# Designing an antibody Fv against an Anaerovibrio plasmid stabilization system protein

Target, plasmid stabilization system protein from Anaerovibrio: MKYTVIVSPNAKEQLVTKAAELTIVQDEALGQKFIDAFISGKESLENMPERGARRLKYLPPMYRLIPFWLHLWLVYRVNKKEKVVYIDLVLDDRSDYGSLFDT

Starting Fv, numbered sequentially along each chain: VH: QVQLQQWGAGLLKPSETLSLTCAVYGGDSDWYTISWIRQPPGKGLEWIGEINQFGNSLYNPSLKSRVTISVDTSKNQFSLKLSSVTAADTAVYYCARVGAPILGHRKVNWGQGTLVTVSS VL: DVVMTQSPLSLPVTPGEPASISCRSSQSLVGLSGKSNLDWYLQKPGQSPQLLIYLGSKRASGVPDRFSGSGSGTDFTLKISRVEAEDVGVYYCMQTLQVPPTFGQGTKVEIK

This is the structural model for those sequences.
């Protein structure tokens, strides 16, 4: 049974910003390839979403990661009861997100 | 433990195509990108472009019309082609592996560099 | 392109003394994490560049603690608390926020 995949407003904003950058700096074809890569990554989470690693100690433990573009990853959580996946943000693996979750 | 080995022709005539290969040995099974960077003799560094293991690439706009970066995923080999070379393309060309560790420190490993000279 | 300006371009040093290199970007390098997307590299004579500092202030693996990075936004500093003979070479800052990534001109550090 497939999971419903929901993209948060923050993740959408990150994705739109990146797609616009690629289109302007490179070309429209590359911007479209980026969007297609995201769509493919999002659709892949409809099945077996618990395959993503929970390897970043500075993220809350429910978060999982899959790669989709160059150095970018989808950060998501799974609600097994409701059969829903939430993509909450895009992680750039060249950045340190640990400070965002320190307390 | 990660090693990068570069090879390709080091002497070109104007209008020829520069063609270099970078092979990645060892290392984690984590995601990474390969960047190509060049350095004219006695000068600074210029980023040419990057590619991931699946062929998604990104190029410096200043070179985009002449550059192609590609990957042979079965061999972990990455190629740089730069068409229509001139003397201005004379440089040491590096490949660099930028790792994507889920945890820990950023890792960047550089190849040994390949001097490419474009004769007049 | 984001322009990266280093100062000084030449830095003669005495072993055991501190050294400081400045890097300024033409626009803010602050990314999503609130960290600055600024790396420092050292290219020793005859060698490939090696990463020293990333995200403005984080030391790469195996880099001695005498190297430190500071600054944020547009102004960055690399400090060497006590220079050693092995620290000679050309230091480059590099921004990684905008495509294309761009380097400063380099600062040549050499023993007096």
């Amino acid at each position: 049974m497939k999971y419903t995949v929901i993209v948060s407003p923050n993740a959408k904003e990150q994705l739109v910003t990146k797609a616009a950058e690629l289109t302007i700096v490179q070309d429209e074809a590359l911007g479209q390839k980026f969007i297609d890569a995201f769509i493919s990554g999002k659709e892949s989470l409809e099945n077996m979403p618990e395959r993503g690693a929970r390897r970043l100690k500075y993220l809350p433990p429910m978060y999982r990661l899959i790669p989709f573009w160059l150095h970018l990853w989808l950060v998501y959580r799974v609600n097994k009861k409701e059969k829903v996946v939430y993509i909450d943000l895009v992680l750039d693996d060249r950045s340190d997100y640990g400070s965002l979750f320190d307390t | 433990q990660v090693q990068l080995q570069q090879w390709g022709a080091g002497l070109l005539k104007p209008s020829e195509t520069l063609s270099l290969t970078c092979a990645v040995y060892g290392g984690d099974s984590d995601w990474y990108t390969i960047s190509w960077i060049r350095q004219p003799p006695g000068k600074g560094l210029e980023w040419i472009g990057e590619i991931n293991q699946f062929g998604n690439s990104l190029y410096n706009p200043s070179l985009k019309s002449r550059v192609t970066i590609s990957v042979d995923t079965s061999k972990n080999q990455f190629s740089l082609k730069l068409s229509s070379v001139t003397a201005a393309d004379t440089a040491v060309y590096y490949c660099a592996r930028v790792g994507a560790p889920i945890l820990g420190h950023r890792k960047v490993n550089w190849g040994q560099g390949t001097l490419v000279t474009v004769s007049s | 392109d984001v322009v990266m300006t280093q100062s000084p371009l030449s830095l003669p040093v005495t072993p055991g003394e501190p050294a400081s290199i400045s890097c300024r970007s033409s626009q803010s390098l602050v990314g999503l994490s609130g960290k600055s997307n600024l790396d420092w590299y050292l290219q020793k004579p005859g060698q490939s560049p090696q990463l020293l500092i990333y995200l403005g202030s984080k030391r790469a693996s195996g880099v001695p603690d005498r190297f430190s990075g500071s600054g944020s936004g547009t102004d960055f500093t690399l400090k060497i608390s006590r220079v050693e003979a092995e620290d000679v070479g050309v230091y480059y800052c590099m921004q990684t926020l905008q495509v294309p990534p761009t380097f400063g001109q380099g600062t040549k550090v050499e023993i007096k």

Every structure and outcome here reflects a prediction model's view of the interface, not a laboratory measurement.

## Step 1: VH L103M

What does methionine do in place of this CDR-H3 leucine?

The prediction is essentially unchanged. One hydrophobic side chain replaces another, and neither design docks convincingly. The starting design remains the reference, the best so far, on which each mutation is made.

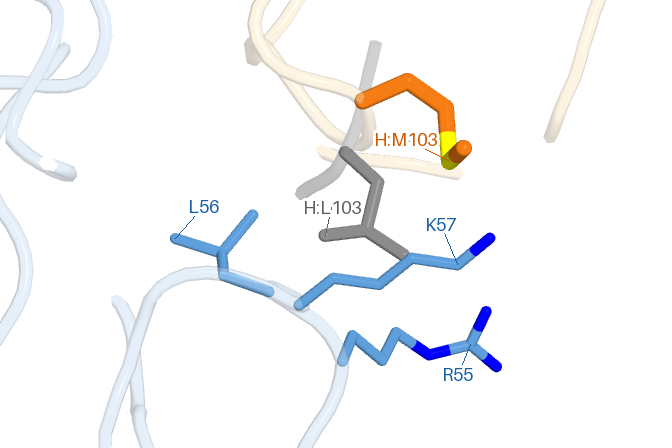
VH L103M, with the old side chain gray, the new one orange, and target Arg55, Leu56 and Lys57 blue. Each close-up shows one of several predicted models, with close polar atoms joined by dashes; the text follows the consensus of the predictions, so the two can differ.

## Step 2: VL L97F

How does an aromatic ring fare in CDR-L3?

It brings a predicted loss. With no reliable binding pose before or after, contacts cannot explain why. VL Leu97 stays.

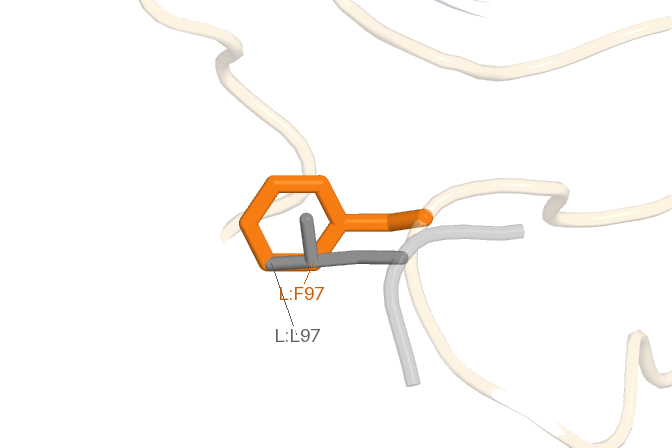
VL L97F, with no target residue near enough to draw.

## Step 3: VH R106Y

What follows when a CDR-H3 arginine becomes tyrosine?

The outcome is a predicted tie. The ring rests against target Arg94, whereas the reference has no settled pose, but that contact brings no overall advantage. VH Arg106 is kept.

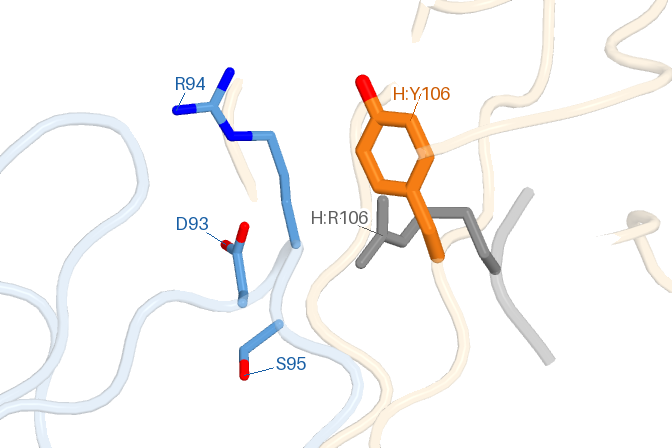
VH R106Y beside target Asp93, Arg94 and Ser95.

## Step 4: VL S33L + V99K

What comes of leucine in CDR-L1 together with lysine in CDR-L3?

The pair is a predicted loss and is dropped. It adds a hydrophobic group to one loop and a charge to the other, but the docking stays uncertain, so neither can be singled out.

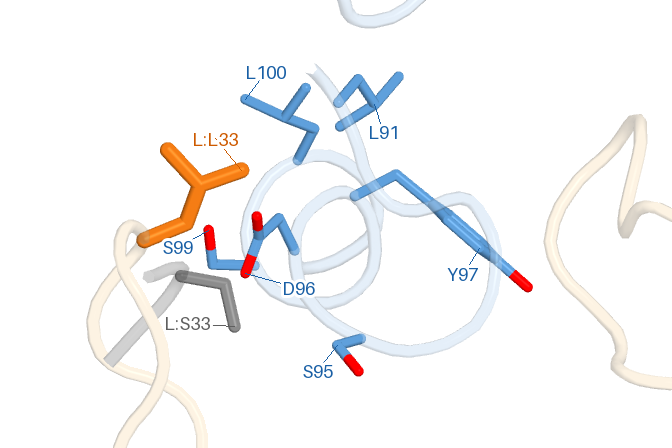
VL S33L near target Ser95, Asp96 and Tyr97.

## Step 5: VH W31Y + P101S

How does the design respond to tyrosine in CDR-H1 and serine in CDR-H3?

The result is a large predicted gain. A defined pose emerges, with VH Tyr31 nestling against target Pro67, Leu70 and Trp73 and hydrogen bonding to the Leu70 backbone. VH Ser101 only grazes target Asp93.

Tyrosine offers a smaller ring and a hydroxyl, suited to a hydrophobic patch with exposed backbone, while removing proline may let CDR-H3 adjust. The credit cannot be divided, and both mutations enter the reference.

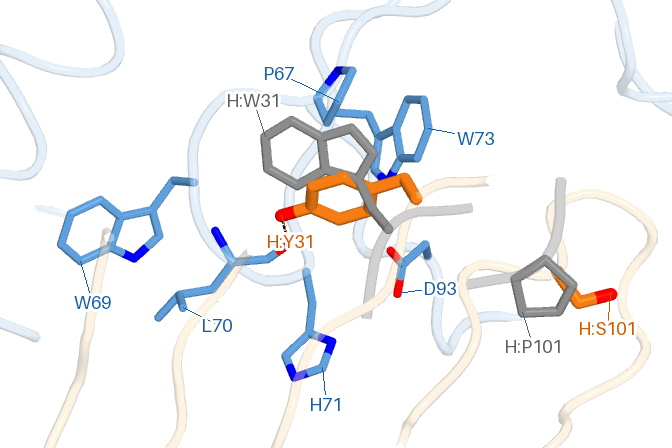
VH W31Y + P101S with target Pro67, Leu70, Trp73 and Asp93.

## Step 6: VH R106T

What happens with a short, branched side chain at this CDR-H3 position?

A large predicted loss follows. VH Arg106 lies along target Arg94 and hydrogen bonds to its backbone; with threonine, the pose becomes unreliable. Threonine probably lacks the reach, and arginine stays.

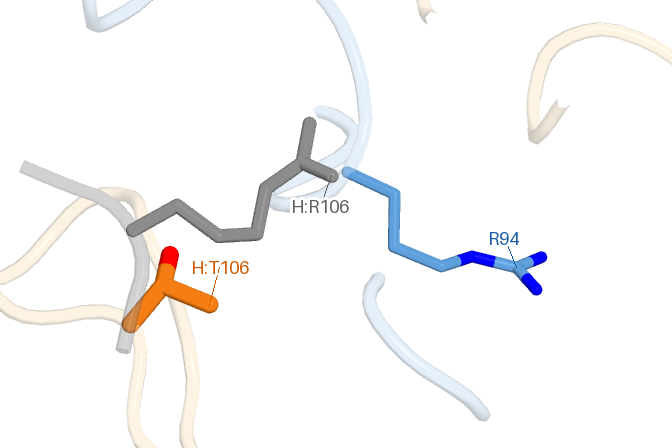
VH R106T near target Arg94.

## Step 7: VH N56R + Y59D

What is the effect of two new charges in CDR-H2?

Together they give a predicted loss. VH Arg56 keeps asparagine's contact with target Trp69 and adds Ala37. However, the backbone hydrogen bond from VH Tyr59 to target Gln26 fades to a glancing touch with aspartate, and VH Leu58 leaves Gln26 too.

CDR-H3 trades some contacts for others. Loosening around target Gln26 may be the cost, though the mutations are not separated. Neither is kept.

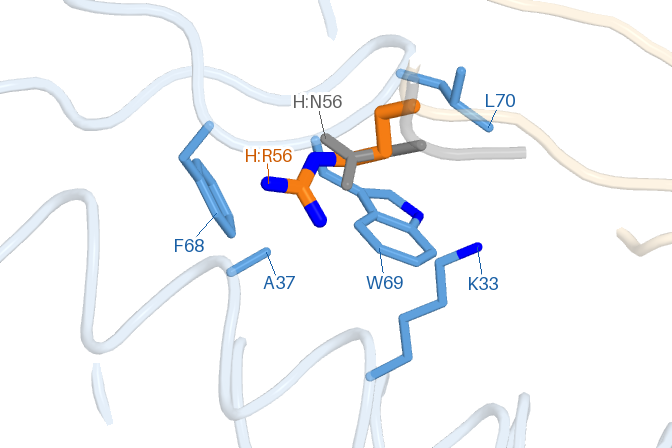
VH N56R near target Ala37, Trp69 and Leu70.

## Step 8: VH E50Y + S57R

How do two larger CDR-H2 side chains fare?

The predicted loss is large, and no dependable pose remains. In the reference, VH Glu50 presses on target Leu70 and hydrogen bonds to His71, while VH Ser57 skims Leu30, Trp69 and Leu70. Losing that bond, crowding the site, or both could be responsible. The pair is discarded.

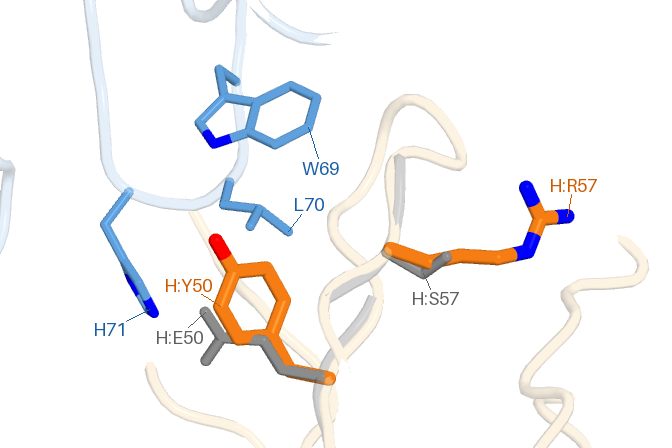
VH E50Y + S57R laid onto the earlier design's pose, with target Trp69, Leu70 and His71.

## Step 9: VL N37R

What does arginine do at this CDR-L1 position?

It yields a predicted gain and joins the reference. Asparagine makes no consistent target contact, but VL Arg37 forms a salt bridge with target Asp92 and packs against Arg94. The added reach apparently outweighs any repulsion between the two arginines.

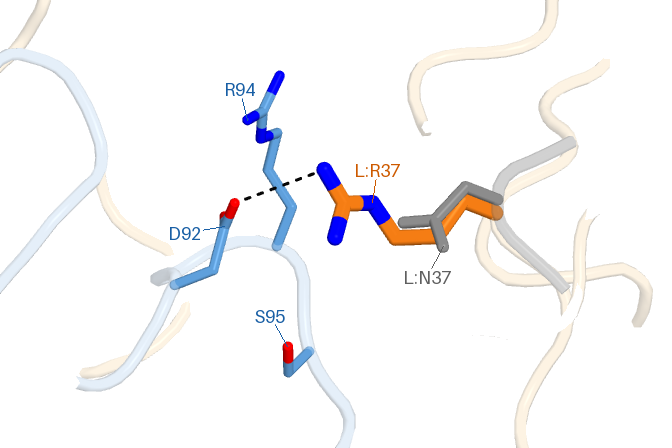
VL N37R with target Asp92, Arg94 and Ser95.

## Step 10: VH A100W

What happens when tryptophan replaces a CDR-H3 alanine?

This is a large predicted loss. VH Ala100 fits against target Trp73 and Asp93, and with tryptophan the Fv no longer docks reliably. The space probably cannot hold an indole ring, so alanine stays.

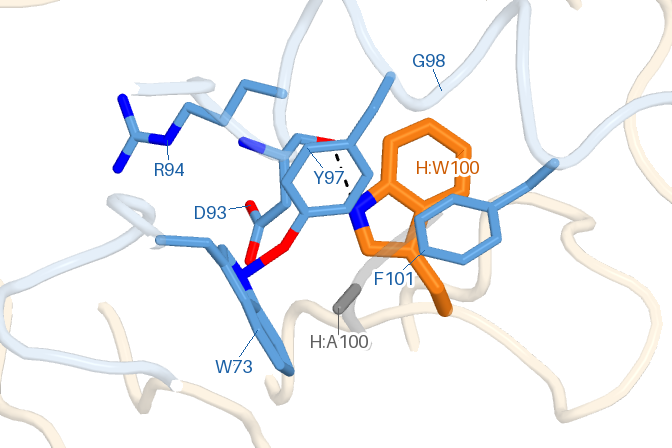
VH A100W near target Trp73, Asp93 and Arg94.

## Step 11: VL L55Y

How does tyrosine compare with leucine in CDR-L2?

Tyrosine comes out as a predicted loss. It keeps leucine's packing on target Ser95 and Asp96, adds Arg94, and hydrogen bonds to the backbone of Arg94 and Ser95. Meanwhile, VH Ile102 loses touch with target Tyr97. The local additions may come at the expense of CDR-H3's fit, and VL Leu55 is retained.

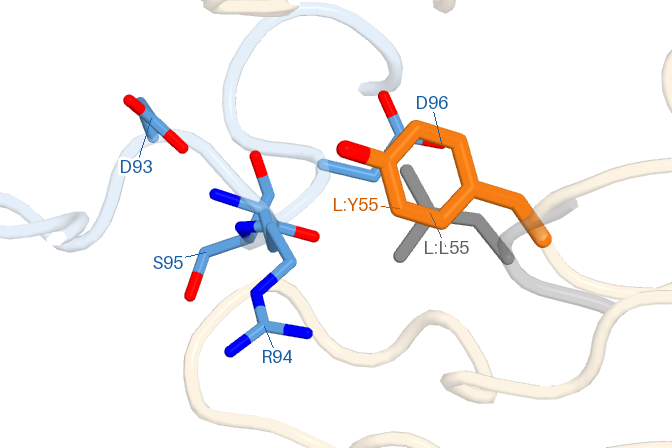
VL L55Y with target Arg94, Ser95 and Asp96.

## Step 12: VH R106W

What does tryptophan do in place of the CDR-H3 arginine?

It causes a large predicted loss, leaving the reference as it is. The ring keeps arginine's contact with target Arg94 and adds Asp93, but VH Tyr31 leaves target Leu70, bonding to the Trp69 backbone instead. VH Ala100 also loses target Trp73, although VH Thr33 gains a hydrogen bond to His71.

The rigid bulk seems to shift VH off its hydrophobic patch. Tyrosine's tie in step 3 comes from a design with no settled pose to disturb.

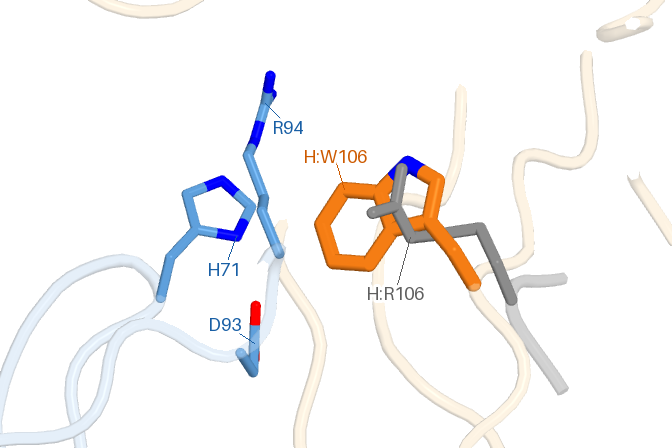
VH R106W with target His71, Asp93 and Arg94.

## Step 13: VH N56E

How does a negative charge fare at this CDR-H2 position?

The prediction shows a loss. Glutamate touches target Trp69 just as asparagine does; elsewhere, VH Leu103 picks up target Arg55 and VH Ala100 loses Trp73. Read with step 7, this hints that a small, neutral residue suits the site, though the contacts give no clear cause. VH Asn56 stays.

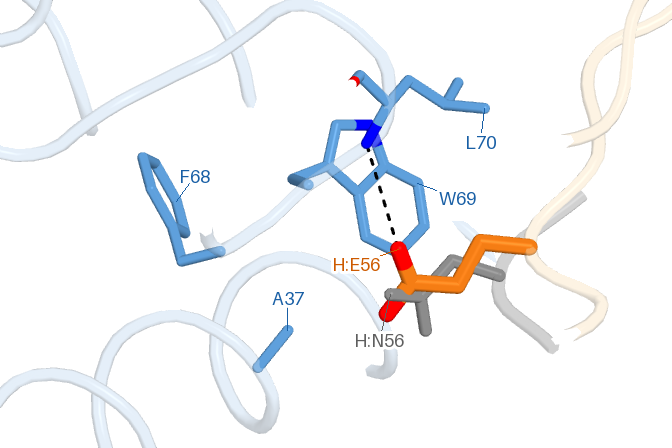
VH N56E near target Phe68, Trp69 and Leu70.

## Step 14: VL K35F + R37K

What follows from these two CDR-L1 mutations?

They amount to a predicted loss and are set aside. VL Phe35 meets target Ser99 instead of lysine's partner, Asp96. VL Lys37 preserves the salt bridge to target Asp92 and remains near Arg94's like charge, but no longer packs against it. Either missing contact could matter.

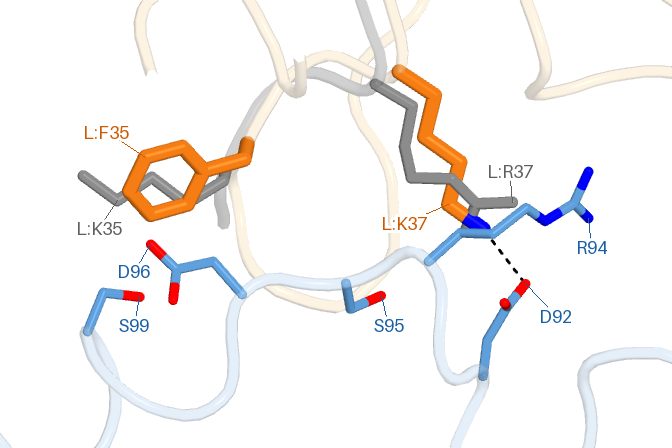
VL K35F + R37K with target Asp92, Arg94, Asp96 and Ser99.

## Step 15: VH S101Q

What does a longer polar side chain do in CDR-H3?

It makes little predicted difference. In the current reference, VH Ser101 hydrogen bonds to the backbone of target Asp93; glutamine merely brushes Asp93, Arg94 and Ser95, while VH Leu103 gains target Arg55. The bond appears dispensable, but serine remains.

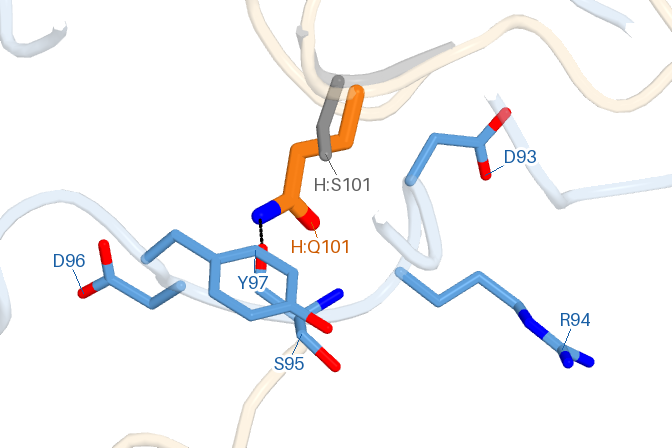
VH S101Q beside target Asp93, Arg94 and Ser95.

## Step 16: VL R37W

How does tryptophan compare with the CDR-L1 arginine?

The two are predicted to be about level, and arginine is kept. Tryptophan gives up the salt bridge but sheds the like-charge pairing, and covers target Asp92, Arg94 and Ser95. VH Leu103 again gains target Arg55. Packing on target Arg94, shared by arginine and tryptophan but not asparagine or lysine, may matter as much as charge.

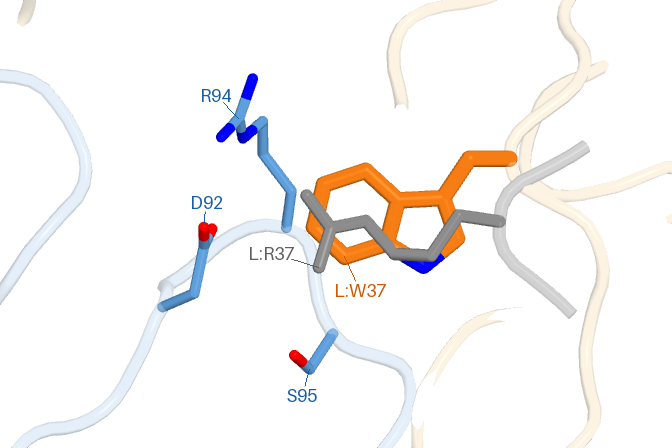
VL R37W with target Asp92, Arg94 and Ser95.

## Step 17: VH N52D

What happens when this CDR-H2 amide becomes a carboxylate?

A predicted gain results, and the mutation is carried forward. VH Asp52 keeps asparagine's packing on target Leu70 and adds a hydrogen bond to its backbone, plausibly because a carboxylate is a strong acceptor at nearly the same size. VH Phe54 also gains target Phe68, and VL Ser33 bonds to the backbone of target Asp96.

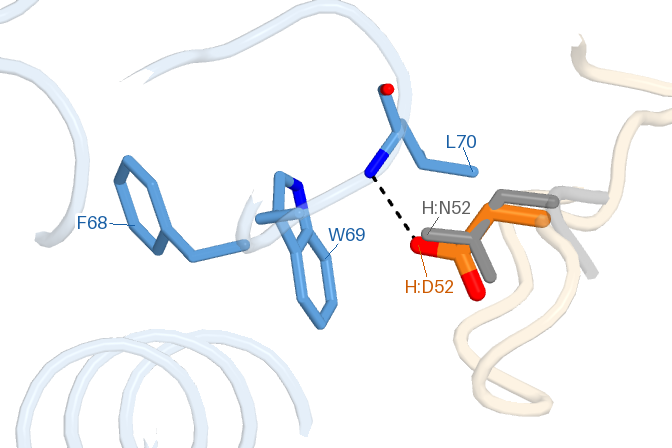
VH N52D with target Phe68, Trp69 and Leu70.

## The resulting design

The best design carries VH W31Y + N52D + P101S and VL N37R. It shows a large predicted gain over the start and has a confidently modelled interface.

Its sequence: VH: QVQLQQWGAGLLKPSETLSLTCAVYGGDSDYYTISWIRQPPGKGLEWIGEIDQFGNSLYNPSLKSRVTISVDTSKNQFSLKLSSVTAADTAVYYCARVGASILGHRKVNWGQGTLVTVSS VL: DVVMTQSPLSLPVTPGEPASISCRSSQSLVGLSGKSRLDWYLQKPGQSPQLLIYLGSKRASGVPDRFSGSGSGTDFTLKISRVEAEDVGVYYCMQTLQVPPTFGQGTKVEIK

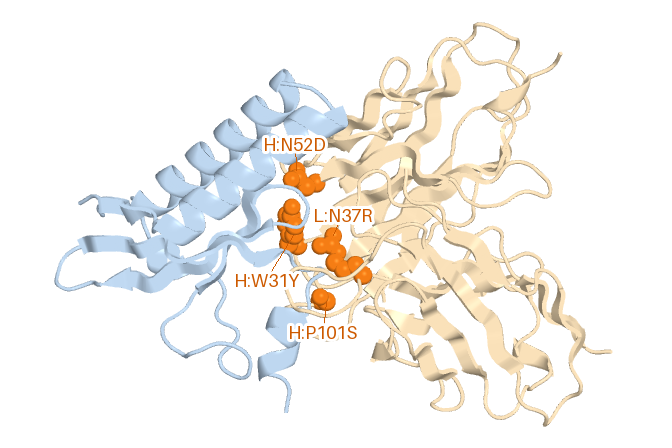
The whole complex, with the target pale blue, the binder pale orange, and side chains that differ from the start as orange spheres.

## What this target wants

The predictions favor close packing and hydrogen bonds around target Pro67 to Trp73. Aromatic VH Tyr31 and short, acidic VH Asp52 both bond to the Leu70 backbone, VH Glu50 bonds to His71, and VH Phe54 covers Pro67 and Phe68. Tiny VH Ala100 and hydrophobic VH Ile102 meet Trp73, while VH Leu58 and the VH Tyr59 backbone hold target Gln26.

Along target Asp92 to Asp96, they favor long side chains: flexible arginine at VH 106, and arginine or tryptophan at VL 37. VL Leu55 and Lys35 pack against Asp96, which forms a salt bridge with VL Lys58. VH 101 accepts serine or glutamine.

They disfavor tryptophan at VH 100, threonine or tryptophan at VH 106, tyrosine at VL 55, glutamate at VH 56, and the paired enlargement of VH 50 and 57. Above all, avoid adding local contacts at the expense of the fit around target Leu70 and Trp73.